Substitutions in a nanobody against acylphosphatase

The target is acylphosphatase from Candidatus Curtissbacteria: MNARIHLKITGQVQGVFFRRSAKIEADKLGIVGWVKNSDDGSVEVMTQGEKKSMDKFIKWCNKGPPFAKIEKVDVHWEKELHDFEDFSIHD

The starting binder is a nanobody, numbered sequentially along its chain: QVQLQESGGGLVQAGGSLRLSCVASGRISSLTIMVWFRQAPGKERKFVAAILEEEYTYAESVKGRFTISRDNAKNTVHLQMNSLKPEDTAVYYCHSYDFLLNVEYWGKGTQVTVSS

Folding the sequences together gives this model.
Amino acid sequence: MNARIHLKITGQVQGVFFRRSAKIEADKLGIVGWVKNSDDGSVEVMTQGEKKSMDKFIKWCNKGPPFAKIEKVDVHWEKELHDFEDFSIHD
Amino acid sequence: QVQLQESGGGLVQAGGSLRLSCVASGRISSLTIMVWFRQAPGKERKFVAAILEEEYTYAESVKGRFTISRDNAKNTVHLQMNSLKPEDTAVYYCHSYDFLLNVEYWGKGTQVTVSS
């Protein structure tokens, strides 16, 4: 069963390869959507795929790349699916 | 299984240079982030520099003085440290995270001591 989630990750999460790392993990899990740096210093992710893969991706986001410091991962589950072809890095 | 071994540490006067090396004794994929951390006595381990594929990032305190590089043919990552200051004194650790396998490895560290 496919689901869509919106994540907001706060902490020392920009400038630490978070977006590049998130794309690598998303591609490995076969999920689609996007990741971006937000003006408030957080990283936001919109991603869609199998719930099992969403759970794994959320787990990865709580750790992040090696020198990131994750303070909080806010997860919002969405009912409506969107048209995504890949997982992309946005500016 | 990967083992990381640092070398190149030692005692140097302020303003001097050292080149650290981290050699991996196993296969390192292109989807591996290589990181240098350092830990001064009684302090937390702090990020110094990282390399992922062709991208680099540095801690603000070392920008312009330290350069990270990778030699994939030799499974080696280097940290060229120039204009060394006493506050750079620490044990320097090599760290790797393999995104394909979701595993990480740490070296045993190499001591760098910068005297005034």

All structures and outcomes here come from computation, and none has been measured by experiment.

Trial 1. Against the target, Glu55Trp/His95Phe shows no predicted change from the baseline, which is the starting design. In the binder's CDR2, Trp55 keeps the contact with target Phe17 but cannot make the glutamate's salt bridge to target Arg20. In CDR3, Phe95 rests on target Pro66 as the histidine does. The salt bridge may be worth little here, or the new rings may compensate for it. Neither substitution is kept.

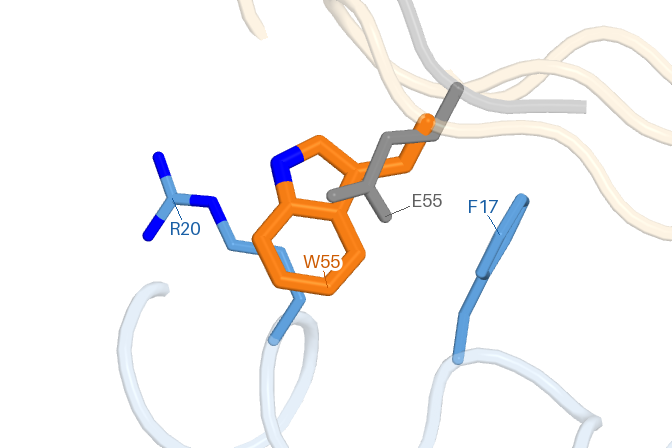
Glu55Trp beside target Phe17 and Arg20, with the old side chain in gray, the new one in orange and target residues in blue. Only one of the repeated predictions is pictured each time, with dashes for its possible hydrogen bonds; the text goes by what most predictions agree on, which may be fewer bonds.

Trial 2. Ile33Val/Tyr97Thr probably makes a worse binder. Ile33, in CDR1, reaches target Phe17, Pro66 and Phe67, whereas the shorter valine reaches only Phe17. In CDR3, Thr97 merely grazes the Pro66 that the tyrosine lies against. Binder Phe99 picks up target Pro65 and Pro66, but this apparently does not make up for shortening two side chains over the same nonpolar loop.

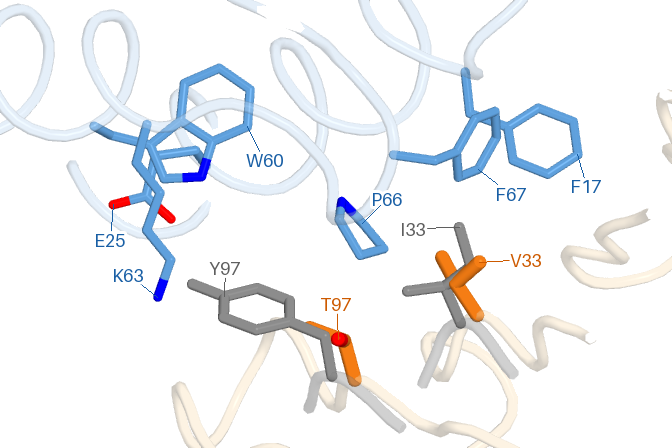
Ile33Val/Tyr97Thr, with target residues including Phe17, Pro66 and Phe67.

Trial 3. With Glu54Asp/Phe99Leu/Leu100Phe, the binder is predicted to hold the target far more firmly. In CDR3, Leu99 preserves the phenylalanine's contacts with Ser21 and Ile24 of the target helix, along with a backbone hydrogen bond to target Lys28. Phe100 lies against Lys28 and adds its own backbone hydrogen bond, where the leucine hardly makes contact. In CDR2, Asp54 brushes target Arg20, while the glutamate has no lasting partner. The closer fit at Lys28 is a plausible cause, though the three substitutions are not separated. All enter the baseline.

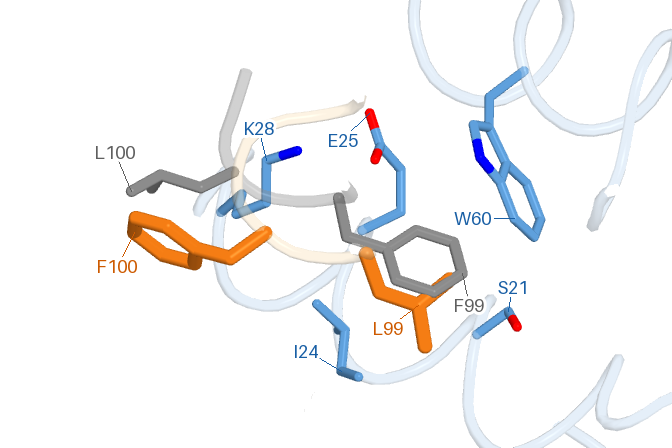
Phe99Leu/Leu100Phe, with target residues including Ser21, Ile24 and Lys28.

Trial 4. The variant Ile33Leu/Ala50Met/Thr57Asn suffers a large loss of predicted affinity. Leu33 keeps target Phe17 but loses Pro66. In CDR2, Met50 meets the same target Phe17 and Phe67 as the alanine, while Asn57 retains the threonine's hydrogen bond to the backbone of target Gly15 and leaves both rings. Binder Phe47 also parts from Phe67, and binder His95 from Pro66. The longer side chain at 50 may be pushing its neighbors off the target.

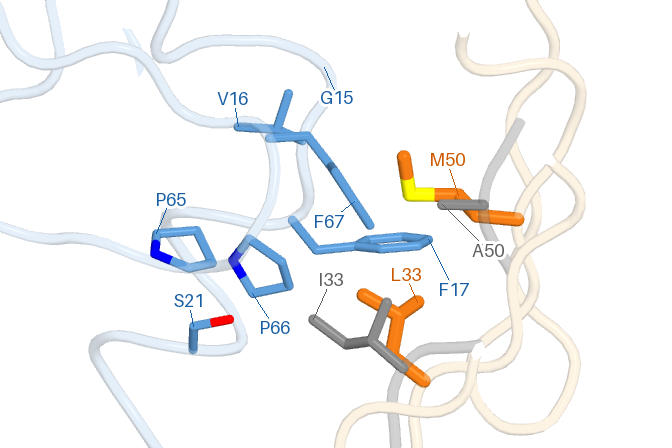
Ile33Leu/Ala50Met, with target residues including Phe17, Pro66 and Phe67.

Trial 5. Thr57Gly is likely a setback for binding. The binder's threonine hydrogen-bonds to the backbone of target Gly15 and sits against target Phe17 and Phe67. Glycine has no side chain and keeps only a faint contact with Phe17. Because this substitution is made alone, it suggests that a side chain at 57 contributes to the interface, although glycine's flexibility could also carry a cost.

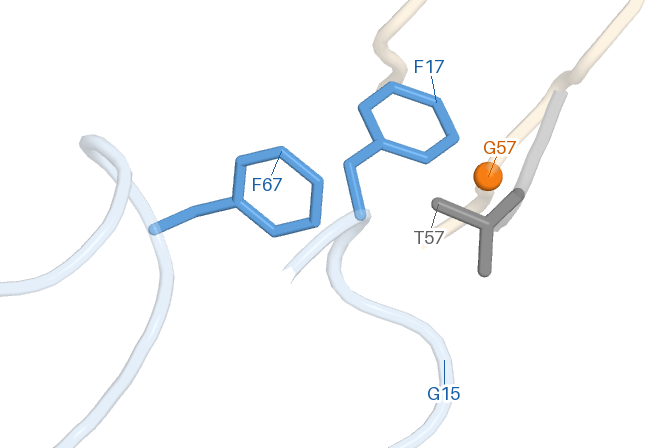
Thr57Gly beside target Gly15, Phe17 and Phe67.

Trial 6. For binding to the target, Tyr97Ile is predicted to be strongly detrimental. The isoleucine still meets target Pro66, so the local contact does not explain the result. The losses lie nearby: binder Phe37 and Thr57 come away from target Phe67, and binder His95 from Pro66. On this baseline, the substitution seems to unsettle the way the surrounding side chains seat that loop.

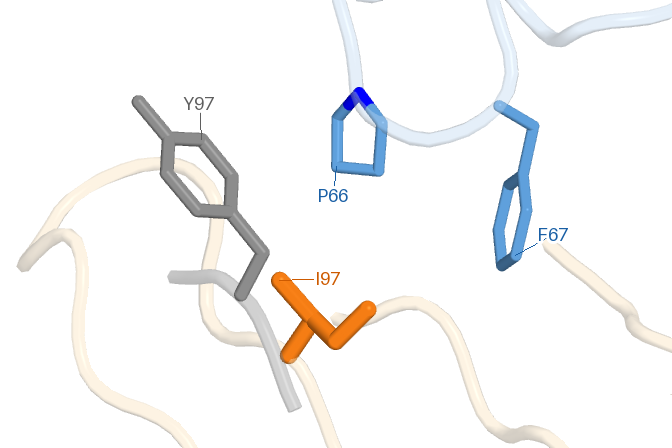
Tyr97Ile beside target Pro66 and Phe67.

Trial 7. Against the target, Ile51Pro is a large predicted regression from the baseline. Either residue at this CDR2 position only skims target Phe17, yet the binder settles into a different position. Binder Leu52 trades target Arg20 for Val16, and binder Glu53 gains target Gly15 and a hydrogen bond to the Phe17 backbone. Meanwhile binder Ile33 loses target Pro66, and binder Ala50 loses target Phe67. Proline restricts the backbone and lacks an amide hydrogen, so it may distort the strand that carries its neighbors.

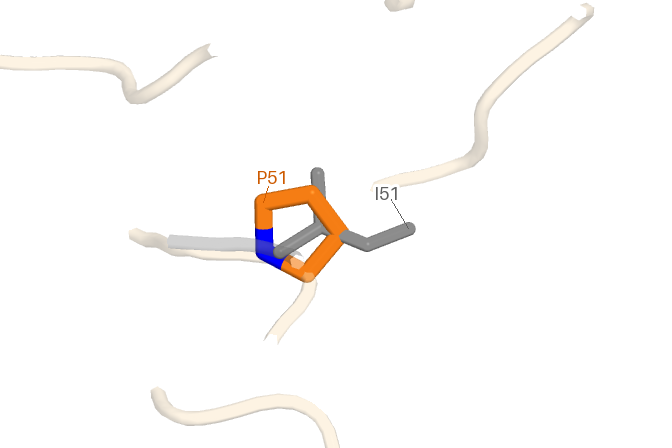
Ile51Pro, with the old binder superimposed on the new pose and no target residue near enough to draw.

Trial 8. Ala50Ile/Glu55Phe/Thr57Met probably makes a much worse binder. Ile50 keeps target Phe17 and Phe67, and Phe55 keeps Phe17 but gives up the salt bridge to target Arg20. Met57 touches only target Gly15, without the threonine's hydrogen bond or ring contacts. As in trial 4, binder Phe47 loses Phe67 and binder His95 loses target Pro66. Both trials enlarge Ala50, which suggests crowding there, but neither isolates it.

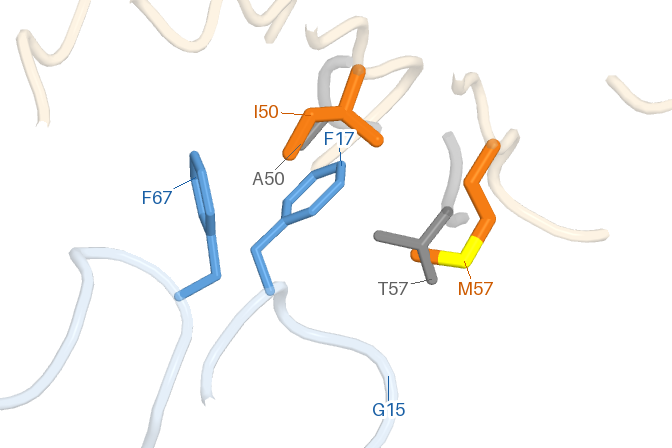
Ala50Ile/Thr57Met beside target Gly15, Phe17 and Phe67.

Trial 9. With Leu31Thr/Thr57Met, the binder is expected to hold the target more firmly. Thr31, in CDR1, retains the leucine's contact with target Ile24. Met57, now alongside Ala50, gives up the hydrogen bond to target Gly15 but spans target Val16, Phe17 and Phe67, a nonpolar surface well suited to its flexible chain. Elsewhere, binder Glu53 meets target Arg20, binder Glu55 gains a salt bridge to target Arg19, and binder Phe100 reaches Ile24, while binder His95 leaves target Pro66. The credit cannot be divided between the substitutions, and both join the baseline.

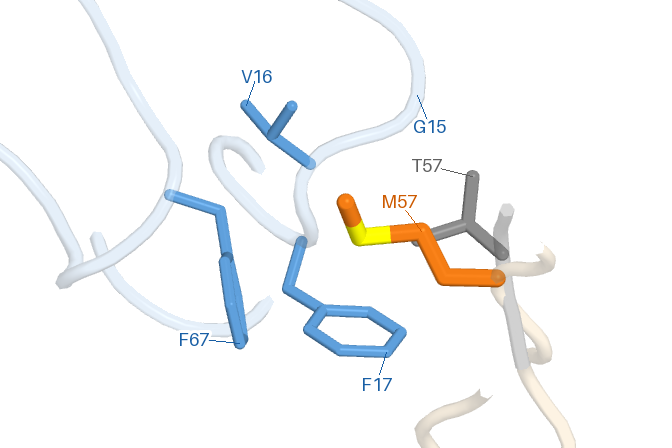
Thr57Met beside target Gly15, Val16, Phe17 and Phe67.

Trial 10. The variant Ile33Trp/Ala50Phe/Asp54Glu shows a large loss of predicted affinity. No reliable arrangement of the complex emerges, so its contacts cannot be described. In the baseline, binder Ile33 and Ala50 both touch target Phe17, and binder Asp54 now forms a salt bridge with target Arg20. Two bulky rings introduced beside the same phenylalanine may simply not fit.

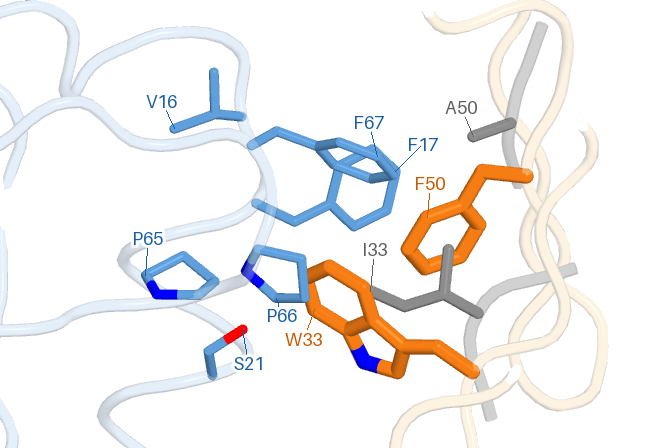
Ile33Trp/Ala50Phe, with target residues including Phe17, Pro66 and Phe67.

Trial 11. Ile33Leu/Tyr97Arg is likely a wash for binding. Leu33 here keeps both target Phe17 and Pro66, and Arg97 rests on Pro66, presumably through the nonpolar part of its long chain. Binder Leu99 gains Pro66 and loses target Ser21, and binder Glu55 lies less closely against target Arg20. Leucine at 33 can thus be tolerated, at least in this combination. The baseline stands.

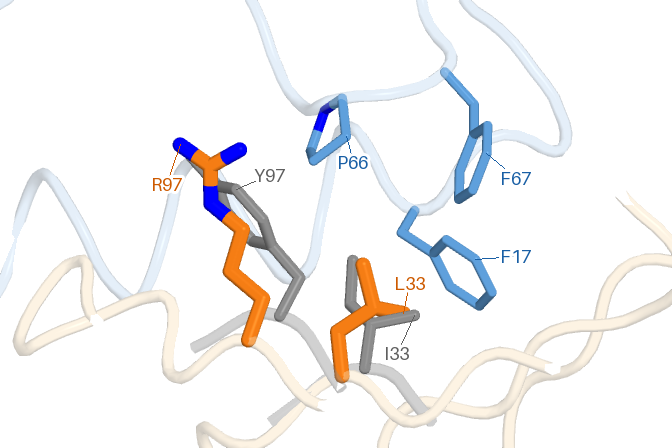
Ile33Leu/Tyr97Arg beside target Phe17, Pro66 and Phe67.

Trial 12. For binding to the target, Asp54Glu/Met57Thr/Phe100Leu is predicted to be detrimental. Each substitution restores a starting residue. Glu54 loses the salt bridge to target Arg20. Thr57 regains its hydrogen bond to target Gly15 but drops target Val16, and Leu100 keeps its contacts with target Lys28 but no longer reaches target Ile24. Binder Ala50 also leaves target Phe17, and binder Glu55 loses its salt bridge to target Arg19. Reduced nonpolar coverage at 57 and 100 may account for part of the decline.

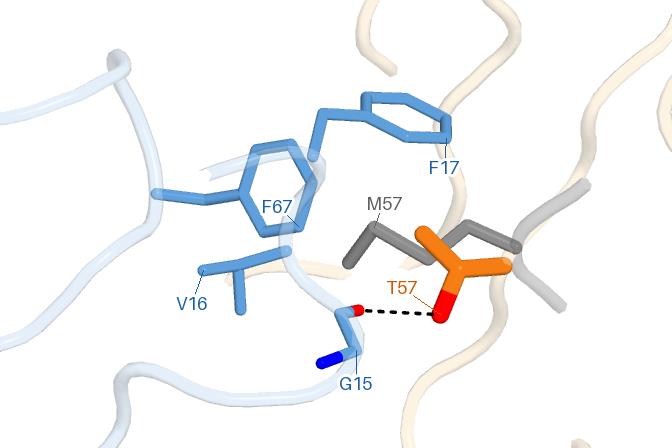
Met57Thr beside target Gly15, Val16, Phe17 and Phe67.

Trial 13. Against the target, Asp54Leu/Tyr97Ser/Asn102Asp is a large predicted regression from the baseline. Leu54 cannot pair with target Arg20, and the small, polar Ser97 scarcely reaches target Pro66. In CDR3, Asp102 loses even the asparagine's faint contact with target Lys28, despite bringing the opposite charge to that lysine. Binder Thr31, Phe47 and Glu53 also come away from target Ile24, Phe67 and Arg20, respectively. As in trial 2, a short polar residue at 97 accompanies a decline, though again not alone.

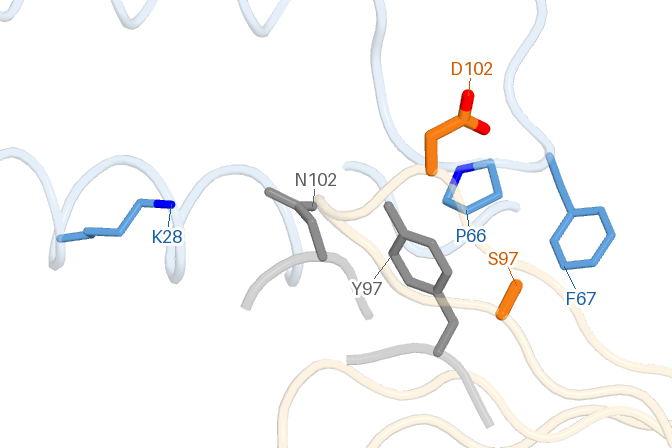
Tyr97Ser/Asn102Asp beside target Lys28, Pro66 and Phe67.

Trial 14. Ile33Asn probably makes a much worse binder. The asparagine stays against target Phe17 but loses target Pro66. Binder Glu55 also loses its salt bridge to target Arg19, and binder Leu99 its contact with target Ser21. Asparagine is close to isoleucine in size, so the likely difficulty is placing a polar amide between nonpolar rings that offer it little hydrogen bonding.

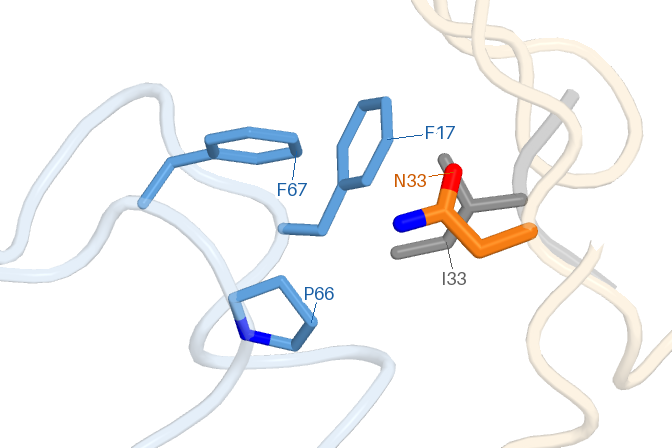
Ile33Asn beside target Phe17, Pro66 and Phe67.

Trial 15. With Tyr97Ile, the binder is predicted to hold the target more firmly. Ile97 keeps the contact with target Pro66, and binder Leu99 now closes onto that proline too. This same substitution is strongly unfavorable in trial 6, but the baseline has since acquired Thr31 and Met57, and this time the contacts with target Phe67 survive. Met57 may secure the loop enough for the smaller residue to be useful. A substitution's value evidently depends on its surroundings, and Ile97 is carried forward.

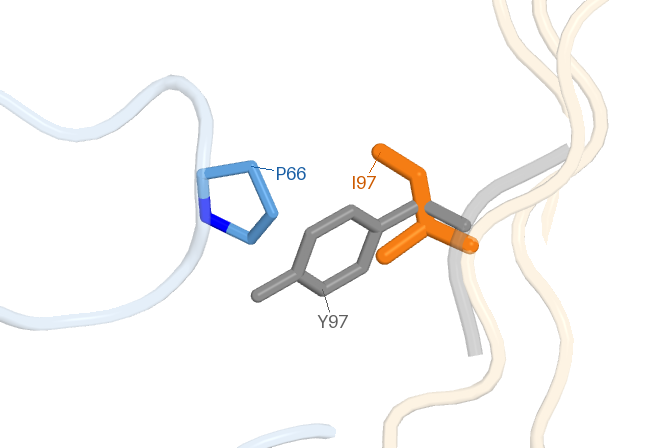
Tyr97Ile beside target Pro66.

Trial 16. The variant Ile33Tyr shows a large loss of predicted affinity. The tyrosine keeps target Phe17 and Pro66 and adds a hydrogen bond to target Ser21, while binder Ala50 gains target Phe67. However, binder Leu99 loses Pro66 and binder Phe100 loses target Ile24. The larger ring appears to displace CDR3, at a cost that the new hydrogen bond does not repay.

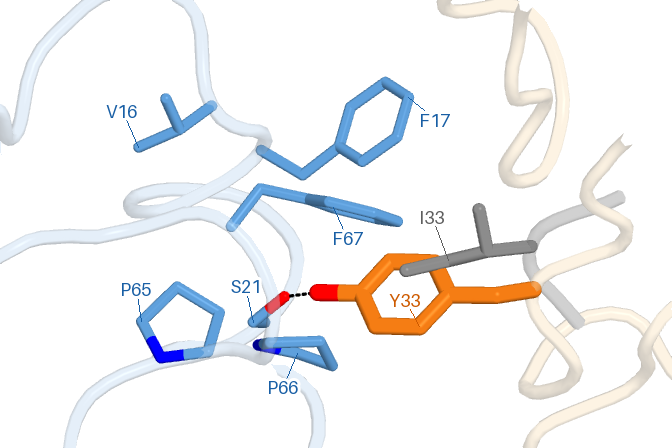
Ile33Tyr, with target residues including Phe17, Ser21 and Pro66.

Trial 17. Glu55Tyr/Asn102Tyr is likely a setback for binding. Tyr55 still lies against target Phe17 and Arg20 but forfeits the salt bridges to target Arg19 and Arg20, and binder Asp54 loses its Arg20 bridge as well. Tyr102 gains a hydrogen bond to target Glu25 and a fuller contact with target Lys28. The lost charge pairing plausibly outweighs those gains, and more of it is at stake than in trial 1, where Glu55 pairs only with Arg20.

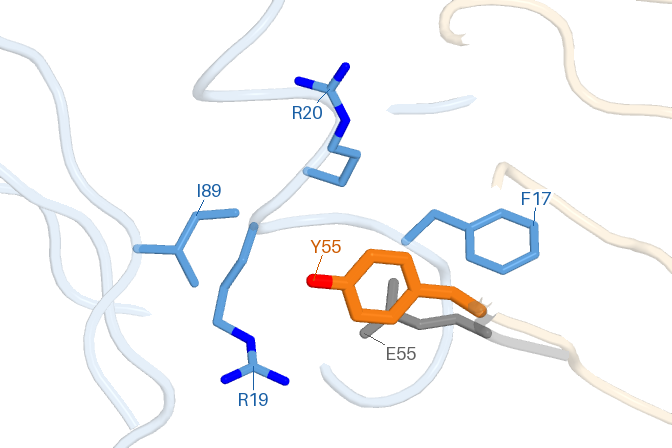
Glu55Tyr, with target residues including Phe17, Arg19 and Arg20.

Trial 18. For binding to the target, Ile33Tyr/Glu53Met/Asp54Met is predicted to be strongly detrimental. Tyr33 touches target Phe17, Pro66 and Phe67 and hydrogen-bonds to target Ser21, but binder Phe100 again loses target Ile24. Met53 keeps the contact with target Arg20, whereas Met54 finds no stable partner, and the Arg20 salt bridges from binder positions 54 and 55 both disappear. Since Ile33Tyr alone causes a large decline, the cost of removing the two acids is uncertain.

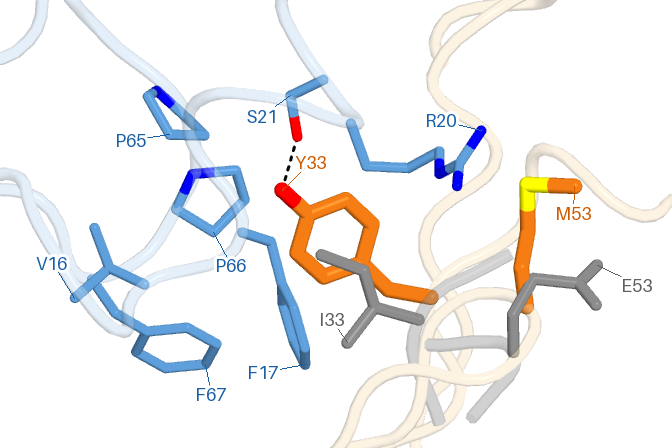
Ile33Tyr/Glu53Met, with target residues including Phe17, Arg20, Ser21 and Pro66.

Trial 19. Against the target, Asp54Glu shows no predicted change from the baseline. The longer glutamate keeps the negative charge but loses the aspartate's salt bridge to target Arg20. That particular bridge therefore seems dispensable, perhaps because binder Glu55 also pairs with the arginine. This suggests that the other substitutions matter more in trials 3, 10 and 12. Asp54 is retained.

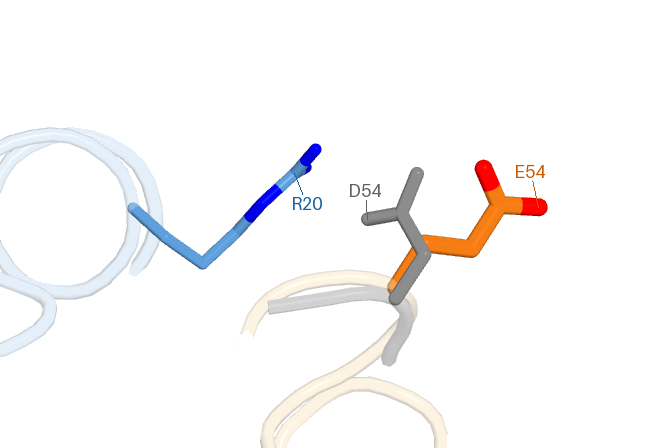
Asp54Glu beside target Arg20.

The best design is the baseline reached in trial 15, Leu31Thr/Glu54Asp/Thr57Met/Tyr97Ile/Phe99Leu/Leu100Phe. It is predicted to bind far better than the starting design, and its interface is modelled with confidence.

Its sequence is: QVQLQESGGGLVQAGGSLRLSCVASGRISSTTIMVWFRQAPGKERKFVAAILEDEYMYAESVKGRFTISRDNAKNTVHLQMNSLKPEDTAVYYCHSIDLFLNVEYWGKGTQVTVSS

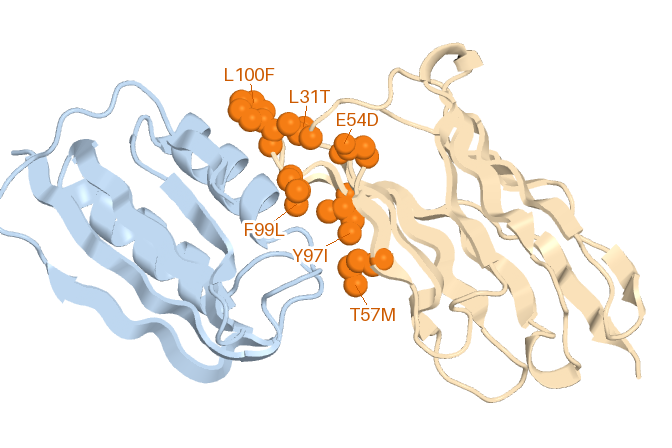
The whole final complex, with the target in pale blue, the binder in pale orange and side chains that differ from the start as orange spheres.

The predictions favor a close nonpolar fit around the target's loop residues Phe17, Pro66 and Phe67. Binder position 33 does best with a medium aliphatic side chain, isoleucine or possibly leucine, bridging Phe17 and Pro66. A small Ala50 sits against Phe17, while binder Val35, Phe37 and Phe47 surround Phe67. Methionine at binder position 57 extends the coverage to target Val16, and with Met57 and Thr31 present, isoleucine at 97 suits Pro66.

Along the target helix, the predictions favor binder Leu99 and Phe100 over Ser21, Ile24 and Lys28, with a backbone hydrogen bond to the lysine and binder Thr31 beside Ile24. Target Arg19 and Arg20 appear to prefer an acidic CDR2, particularly Glu55, while either aspartate or glutamate serves at binder position 54.

In the binder, the predictions argue against asparagine or tyrosine at 33, proline at 51 and glycine at 57. Less certainly, since they appear only in combinations, they also disfavor larger residues at 50, short polar residues at 97 and the loss of several salt bridges at once. A new hydrogen bond is not expected to help if it costs the surrounding nonpolar fit.